# Designing a minibinder against a gamma-butyrobetaine hydroxylase-like domain

The target is a bacterial protein containing a gamma-butyrobetaine hydroxylase-like N-terminal domain. Its site combines exposed strand backbone, loops bearing aromatic side chains, and a short, partly charged helix.

Target sequence: MIAPSSLEKRDDRILVVTWNDGNRTEYDVRELRLNCPCATCVNEWTGKKTLDPAKVPQDVKPVRLFSVGRYAMGIQWSDGHSTGIFAYDYLRRLSQR

The starting binder is a largely helical chain of 90 residues: DDELVEFLLYADEDESEEIFAEYANDEEGFLELFEMIFEYLAKSKLAEKFNKLISRLFRYFAKQSGNEERVEEIFEQALKKVGYEEYSLQ

This is the structural model for those sequences.
Amino acid sequence: MIAPSSLEKRDDRILVVTWNDGNRTEYDVRELRLNCPCATCVNEWTGKKTLDPAKVPQDVKPVRLFSVGRYAMGIQWSDGHSTGIFAYDYLRRLSQR
Amino acid sequence: DDELVEFLLYADEDESEEIFAEYANDEEGFLELFEMIFEYLAKSKLAEKFNKLISRLFRYFAKQSGNEERVEEIFEQALKKVGYEEYSLQ
């Protein structure tokens, strides 16, 4: 199962994930926040984003990152948002855009 | 109750809301259902599929209670019970 082996940040702007298969992915942290899959960011019936980008601070950053079982992580954000559960395969797909 | 959560993953809106209504009488019910979902999620390769179920449940309780912030608190309480390692960041 693919899972993070280490996390690092670059200047509060880039989250770098090294995966247990040796691959490395990078995420602009504001873009990651804008792609949060949680109930307050995405309409559960349509899949459409409901999060207003103007309400997300330009300097938003992860404060805590923690595993949620073997296949996902949770992220606690500096804007107080903490309800997003990011499946590892979702994170890998986001990096390939 | 793994069987209940598995049913909810594939249920339609009406089927989901029938189950949710059984747990909507008080905050303990909200907490119980979130806990069951998170416990099953933790061991499931289908982790991404859970976002839709979690969103449905969250919105249902937020509408029932009229208090989205309180539902967030209950969500976080249930999530903490899964008991996970925090990743080091730098």
């Amino acid at each position: 199962m693919i899972a993070p082996s280490s996390l690092e940040k670059r200047d509060d702007r880039i989250l770098v994930v090294t995966w247990n298969d040796g691959n490395r992915t990078e995420y602009d942290v504001r873009e990651l926040r804008l792609n949060c899959p949680c109930a307050t960011c995405v309409n559960e019936w349509t899949g459409k984003k409901t999060l207003d980008p103007a309400k997300v601070p330009q300097d938003v950053k992860p404060v805590r990152l923690f595993s949620v079982g073997r296949y996902a992580m949770g992220i606690q954000w500096s804007d107080g948002h903490s309800t997003g559960i990011f499946a590892y395969d979702y994170l890998r797909r986001l990096s390939q855009r | 109750d793994d069987e209940l959560v598995e049913f909810l993953l594939y249920a339609d809106e009406d089927e989901s809301e029938e189950i949710f209504a059984e747990y909507a009488n008080d905050e303990e019910g909200f907490l119980e259902l979130f806990e069951m979902i998170f416990e099953y999620l933790a061991k499931s390769k289908l982790a991404e599929k859970f976002n839709k179920l979690i969103s449905r449940l969250f919105r249902y309780f937020a509408k029932q209670s009229g208090n989205e912030e309180r539902v967030e608190e209950i969500f976080e309480q249930a999530l903490k019970k899964v008991g996970y390692e925090e990743y080091s960041l730098q």

Every structure and outcome here is computed, by comparing modelled interfaces, and none is measured. Each variant is judged against the baseline, the best design so far, and its substitutions carry forward only if it does better.

## L79Y and L89G

Could L79Y with L89G cost the binder some of its predicted grip?

Result: Yes, the predicted grip loosens sharply. Binder L79 packs against target F66 and V68, while L89, in the binder's tail, lies across target L7, E8, K9 and L65. The variant has no reliable bound structure. Tyrosine may crowd the first patch, and glycine leaves no side chain to cover the second.

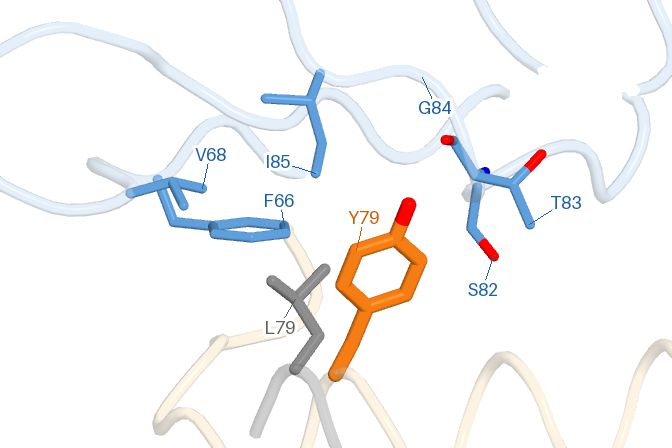
L79Y is overlaid on the earlier pose near target F66, V68 and I85, with the old side chain gray, the new one orange and the target blue. Only one of the repeated predictions is pictured each time, with dashes for its possible hydrogen bonds; the discussion ignores those that don't recur across predictions.

## L41E and E48W

Are L41E and E48W worth making?

Result: Probably not; binding is predicted to fall steeply. Binder L41 grazes target V68 and I85, uninviting neighbors for a charge. Binder E48 rests on target A87 and Y90 and forms a salt bridge with R93, which tryptophan cannot do. The model cannot place this variant with confidence.

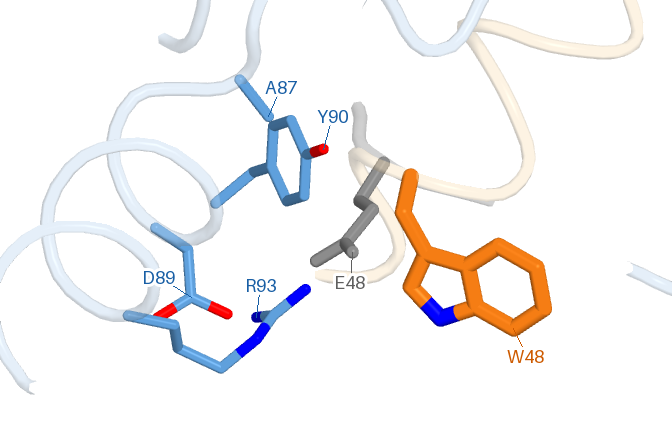
E48W is shown with target A87, D89, Y90 and R93.

## K45I, L89D and Q90H

Assume K45I, L89D and Q90H are introduced. Is binding predicted to drop?

Result: Yes, it is predicted to drop a long way. Binder K45 leans on target Y71, and Q90 only brushes the target's L7–K9 strand. No dependable complex emerges, but one suspect is aspartate 89, which would bring a charge to target L7 and L65, close to acidic E8.

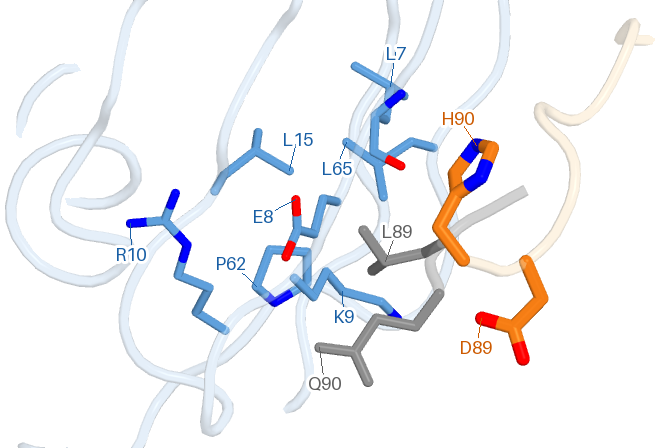
L89D and Q90H are shown with target L7, E8, K9 and L65.

## S55D and R59F

Relative to the baseline, would S55D with R59F be expected to raise or lower binding?

Result: Lower it, the model predicts. Binder S55 and R59, on helix 4, both hydrogen-bond to the backbone of target A39, and R59 pairs with target E44. Afterwards D55 touches only target C38, and F59 has no stable partner. Adding an acid while removing a base probably suits this acidic loop poorly.

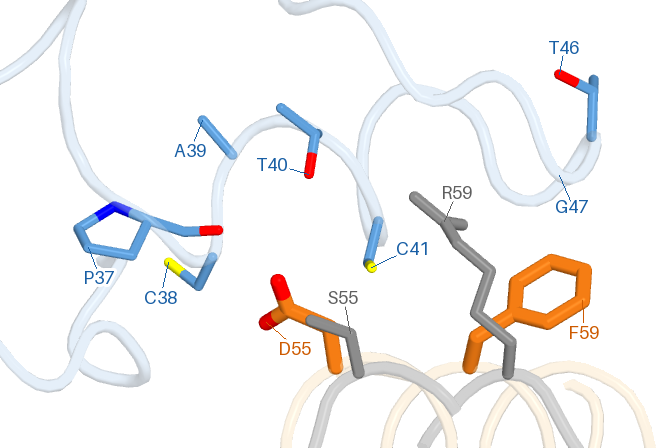
S55D and R59F are shown with target P37, C38, A39 and T40.

## E13N and K45P

What is the predicted binding outcome of E13N with K45P?

Result: An improvement, and the pair enters the baseline. Binder residue 13 still packs on target W45 and residue 45 on target Y71, while binder R56 stops packing on target E44. These contacts do not explain the gain. Proline may stiffen the loop before helix 4, or shedding a negative charge near target E44 may help.

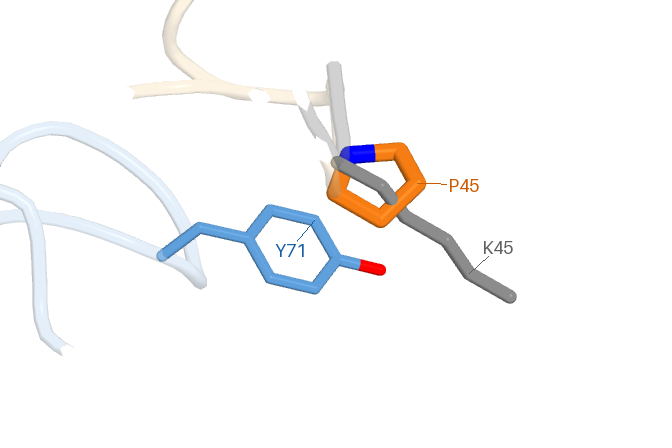
K45P is shown with target Y71.

## S44K, R56Y and E85V

Could S44K, R56Y and E85V weaken the binder's modelled hold?

Result: Yes, the modelled hold is far weaker. In the baseline, binder S44 skims target Y71, R56 lies against target W45, and E85 bonds through its backbone to target S67. With no trustworthy pose for the variant, the cause is unclear.

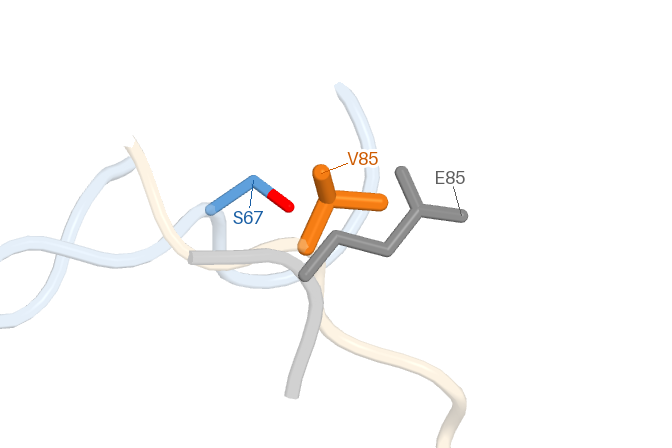
E85V is shown with target S67.

## F75M and L79R

Is it worth trying F75M with L79R?

Result: Probably not; weaker binding is predicted. On helix 5, binder F75 covers target T83 and I85, whereas methionine finds no lasting contact. Arginine 79 keeps target F66 but loses V68 and brings its positive charge near target R64. Contacts gained along helix 4 apparently cannot make up for this.

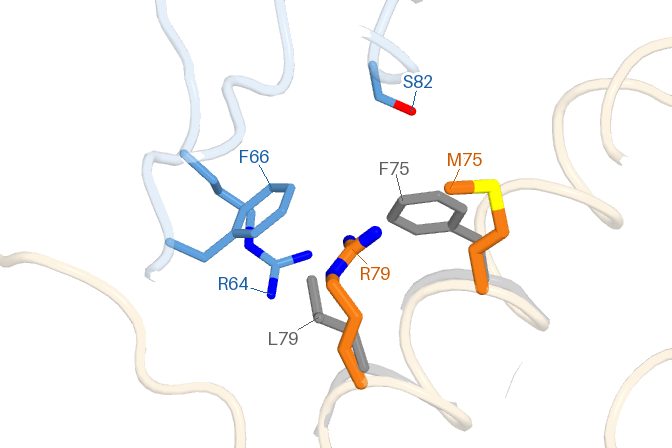
L79R and F75M are shown with target R64, F66 and S82, the old binder overlaid on the new pose.

## L41R and N51V

Suppose the binder takes L41R and N51V. Is binding predicted to drop?

Result: Yes, a heavy drop is predicted, and no convincing complex remains. Binder L41 packs on target I85, and N51 on target P37. Arginine would push a long, charged chain toward a hydrophobic contact, while valine is branched and lacks asparagine's polar tip.

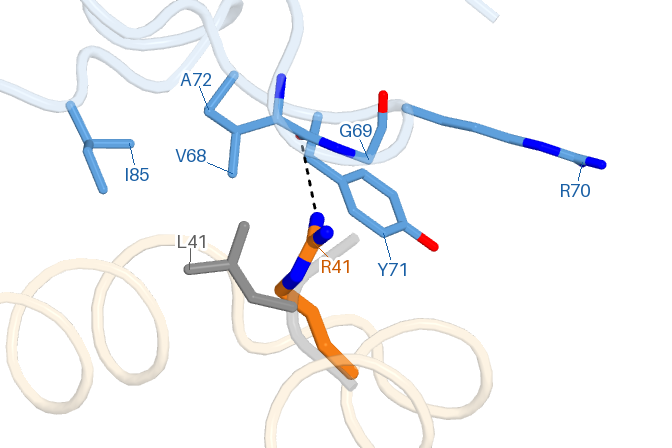
L41R is shown with target V68, R70, Y71 and I85.

## F38N and L89N

Would F38N with L89N be expected to raise or lower binding?

Result: Lower it greatly, by the prediction. Binder F38 meets target I85, and L89 covers target L7 and L65. The variant's placement is uncertain, but both substitutions replace hydrophobic cover with an amide that prefers water or a hydrogen-bond partner.

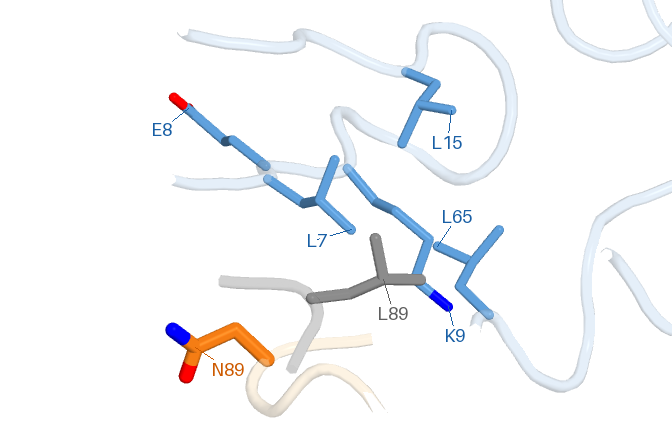
L89N is shown with target L7, E8, K9 and L65.

## A42W, E48L and L89E

What do A42W, E48L and L89E do to predicted binding?

Result: They bring a large reduction, with no credible pose. Binder A42 sits close enough to target R70 for a backbone hydrogen bond, so tryptophan may not fit. Leucine 48 cannot pair with target R93, and glutamate 89 again puts an acid on the tail's hydrophobic patch.

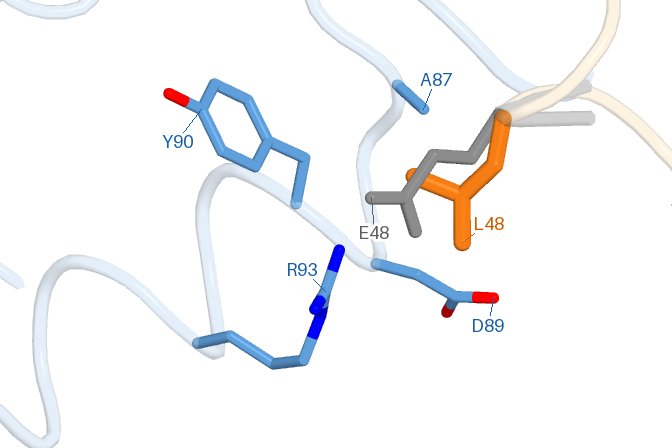
E48L is shown with target A87, Y90 and R93.

## L31E, E68Q and Y84L

Could L31E, E68Q and Y84L cost the binder some of its computed grip?

Result: No, the predicted grip tightens, and all three carry forward. Binder residue 31 has no regular target contact before or after, and residue 68 still just grazes target T40. Binder Y84 only skirts target R64, F66 and S67, whereas leucine settles onto F66 and V68. That hydrophobic fit is the likeliest cause, though it is not tested alone.

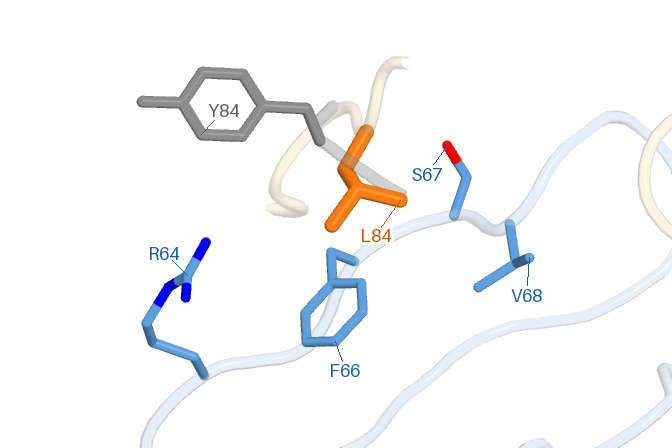
Y84L is shown with target R64, F66, S67 and V68.

## S44T, R59E and L84F

Are S44T, R59E and L84F worth adopting?

Result: Probably not; a large loss of binding is predicted. Binder T44 gains a backbone hydrogen bond with target Y71, but A42 loses its bond to target R70. Reversing the charge at binder 59 removes the salt bridge to target E44, although binder R56 picks one up. Phenylalanine 84 trades target F66 for S67, perhaps fitting less snugly than leucine.

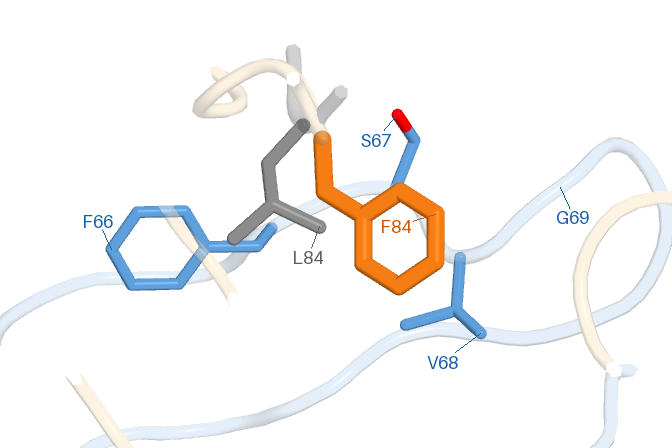
L84F is shown with target F66, S67 and V68.

## Q68L and E86D

Assume Q68L and E86D are introduced. Is binding predicted to drop?

Result: Yes, the predicted drop is severe. Binder Q68 hardly reaches target T40, while E86 packs against target R64 and forms a salt bridge with it. Aspartate keeps the charge with less reach, which may matter. No reliable structure results, and the old contacts scarcely explain so large a fall.

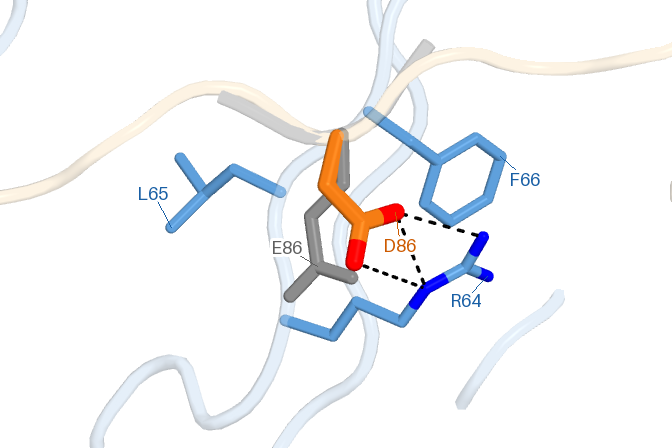
E86D is shown with target R64, L65 and F66.

## S44I, F75Y and S88N

Against the baseline, would S44I, F75Y and S88N be predicted to raise or lower binding?

Result: They are expected to lower it a great deal. Tyrosine 75 hydrogen-bonds to the backbone of target T83 but leaves I85, and residue 88 stays at the fringe of target L7. As with threonine, isoleucine 44 gains a backbone bond with target Y71 while binder contacts with target R70 (from A42), I85 (from F38) and A87 (from E48) vanish. A branched residue at 44 may shift this part of the binder.

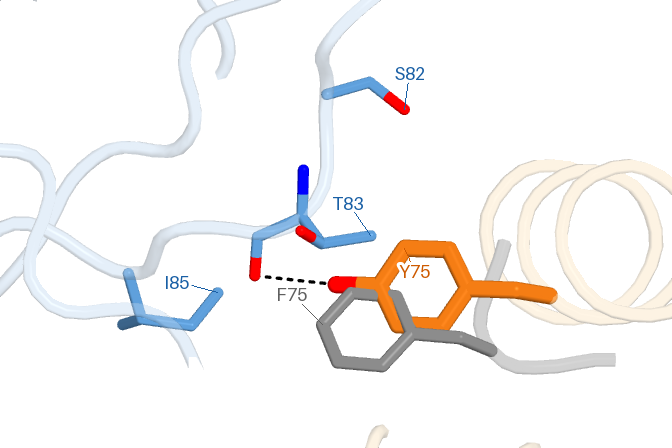
F75Y is shown with target S82, T83 and I85.

## L41M and E48I

What is the expected binding outcome of L41M with E48I?

Result: A reduction. Methionine 41 keeps the contact with target I85, and isoleucine 48 still packs on target A87 and Y90. The only contact lost is the salt bridge to target R93, which suggests that the charge at binder 48 matters beyond its packing.

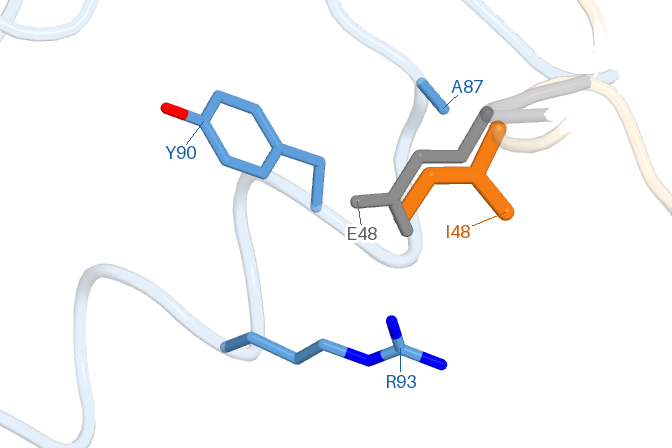
E48I is shown with target A87, Y90 and R93.

## P45E and E48K

Could P45E with E48K loosen the binder's modelled grip?

Result: Yes, the predicted grip loosens drastically, leaving no well-defined complex. Glutamate gives up the proline ring that rests on target Y71. Lysine 48 would face target R93 with a like charge, plausibly turning attraction into repulsion.

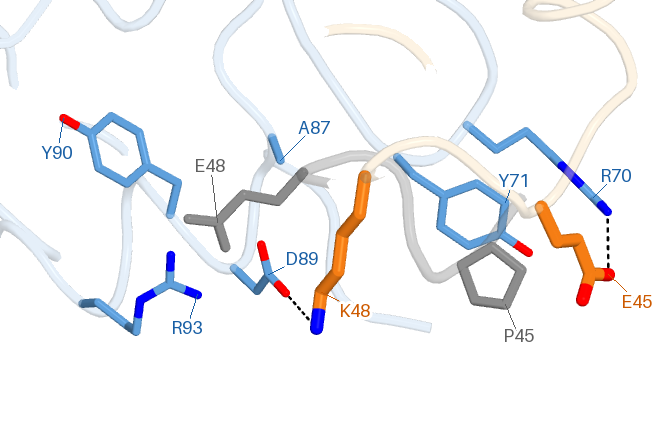
E48K and P45E are shown with target Y71, Y90 and R93.

## R59H, F75N and L79N

Would R59H, F75N and L79N be worthwhile?

Result: Probably not; binding is predicted to fall sharply, and the pose is unresolved. Histidine, mostly neutral, is a poor stand-in for arginine opposite target E44. The two asparagines would strip helix 5 of its hydrophobic contacts with target F66, V68, T83 and I85.

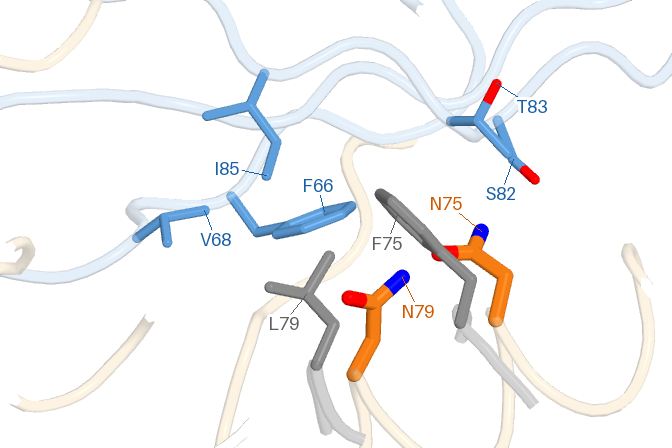
L79N and F75N are overlaid on the earlier pose near target F66, V68, T83 and I85.

## F58W and E85V

Suppose F58W and E85V are introduced. Is binding predicted to drop?

Result: No, it is predicted to rise, and both join the baseline. Tryptophan 58 keeps target A39 and T40 and extends to T83, although binder F75 lets go of target I85. Valine 85 preserves the backbone bonds to target S67. The larger ring and valine's taste for extended backbone could each help. E85V alone now seems an unlikely explanation for the earlier loss with S44K and R56Y.

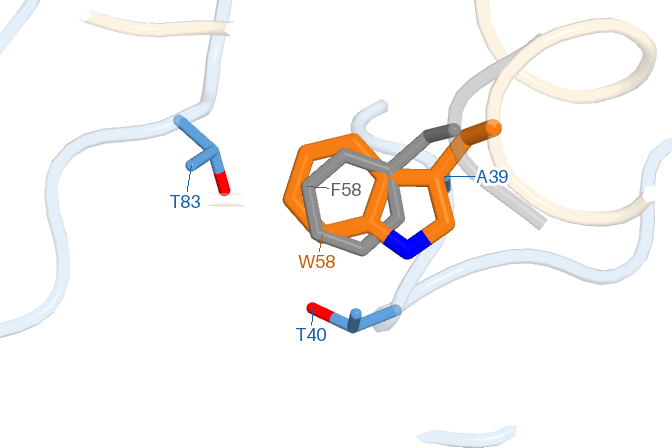
F58W is shown with target A39, T40 and T83.

## A47P and K52R

Relative to the baseline, would A47P with K52R be expected to raise or lower binding?

Result: Lower it substantially, the model predicts. Proline 47 adds target A72 and A87 to alanine's contact with Y71, but arginine 52 only brushes target E44, where lysine packs. Binder E48, N51 and R56 also lose target Y90, P37 and W45, respectively. Losses spread along helix 4 suggest that the helix shifts.

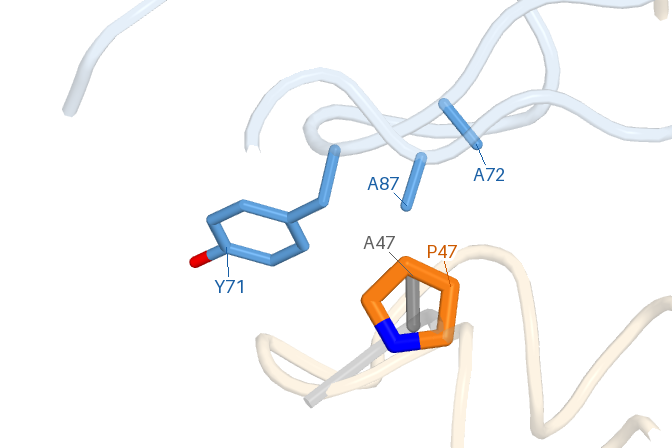
A47P is shown with target Y71, A72 and A87.

## The best design

The best design carries E13N, L31E, K45P, F58W, E68Q, Y84L and E85V. It is predicted to bind far better than the start, with a confidently modelled interface.

Final sequence: DDELVEFLLYADNDESEEIFAEYANDEEGFEELFEMIFEYLAKSPLAEKFNKLISRLWRYFAKQSGNQERVEEIFEQALKKVGLVEYSLQ

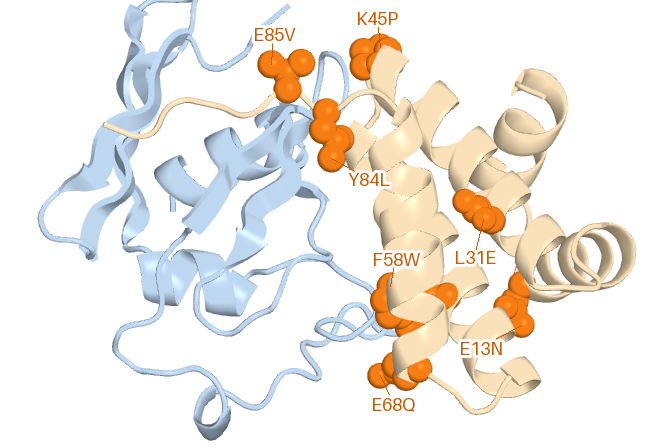
The final complex shows the target in pale blue and the binder in pale orange, with side chains that differ from the start as orange spheres.

## What this target wants

Because substitutions are tested in groups, preferences at single positions are inferences. The predictions favor hydrophobic cover: binder F38 and L41 on target I85, L79 and L84 on the F66/V68 patch, W58 and F75 at T83, and L89 on L7 and L65. They also favor a tail that pairs its backbone with the target's strands, through binder V85, Y87 and Q90. Y87, never varied, packs broadly and hydrogen-bonds to target Y88.

Among charged positions, the predictions favor glutamate at binder 48 facing target R93, arginine at 59 facing E44, and glutamate at 86 beside R64. Near target R70 and Y71, they favor compact binder residues: A42, S44, P45 and A47.

They disfavor polar or charged replacements on the hydrophobic patches, glycine at binder 89, larger residues at 42 and 44, and removing or reversing the paired charges. A new local contact is not expected to pay when it comes with losses across the rest of the interface.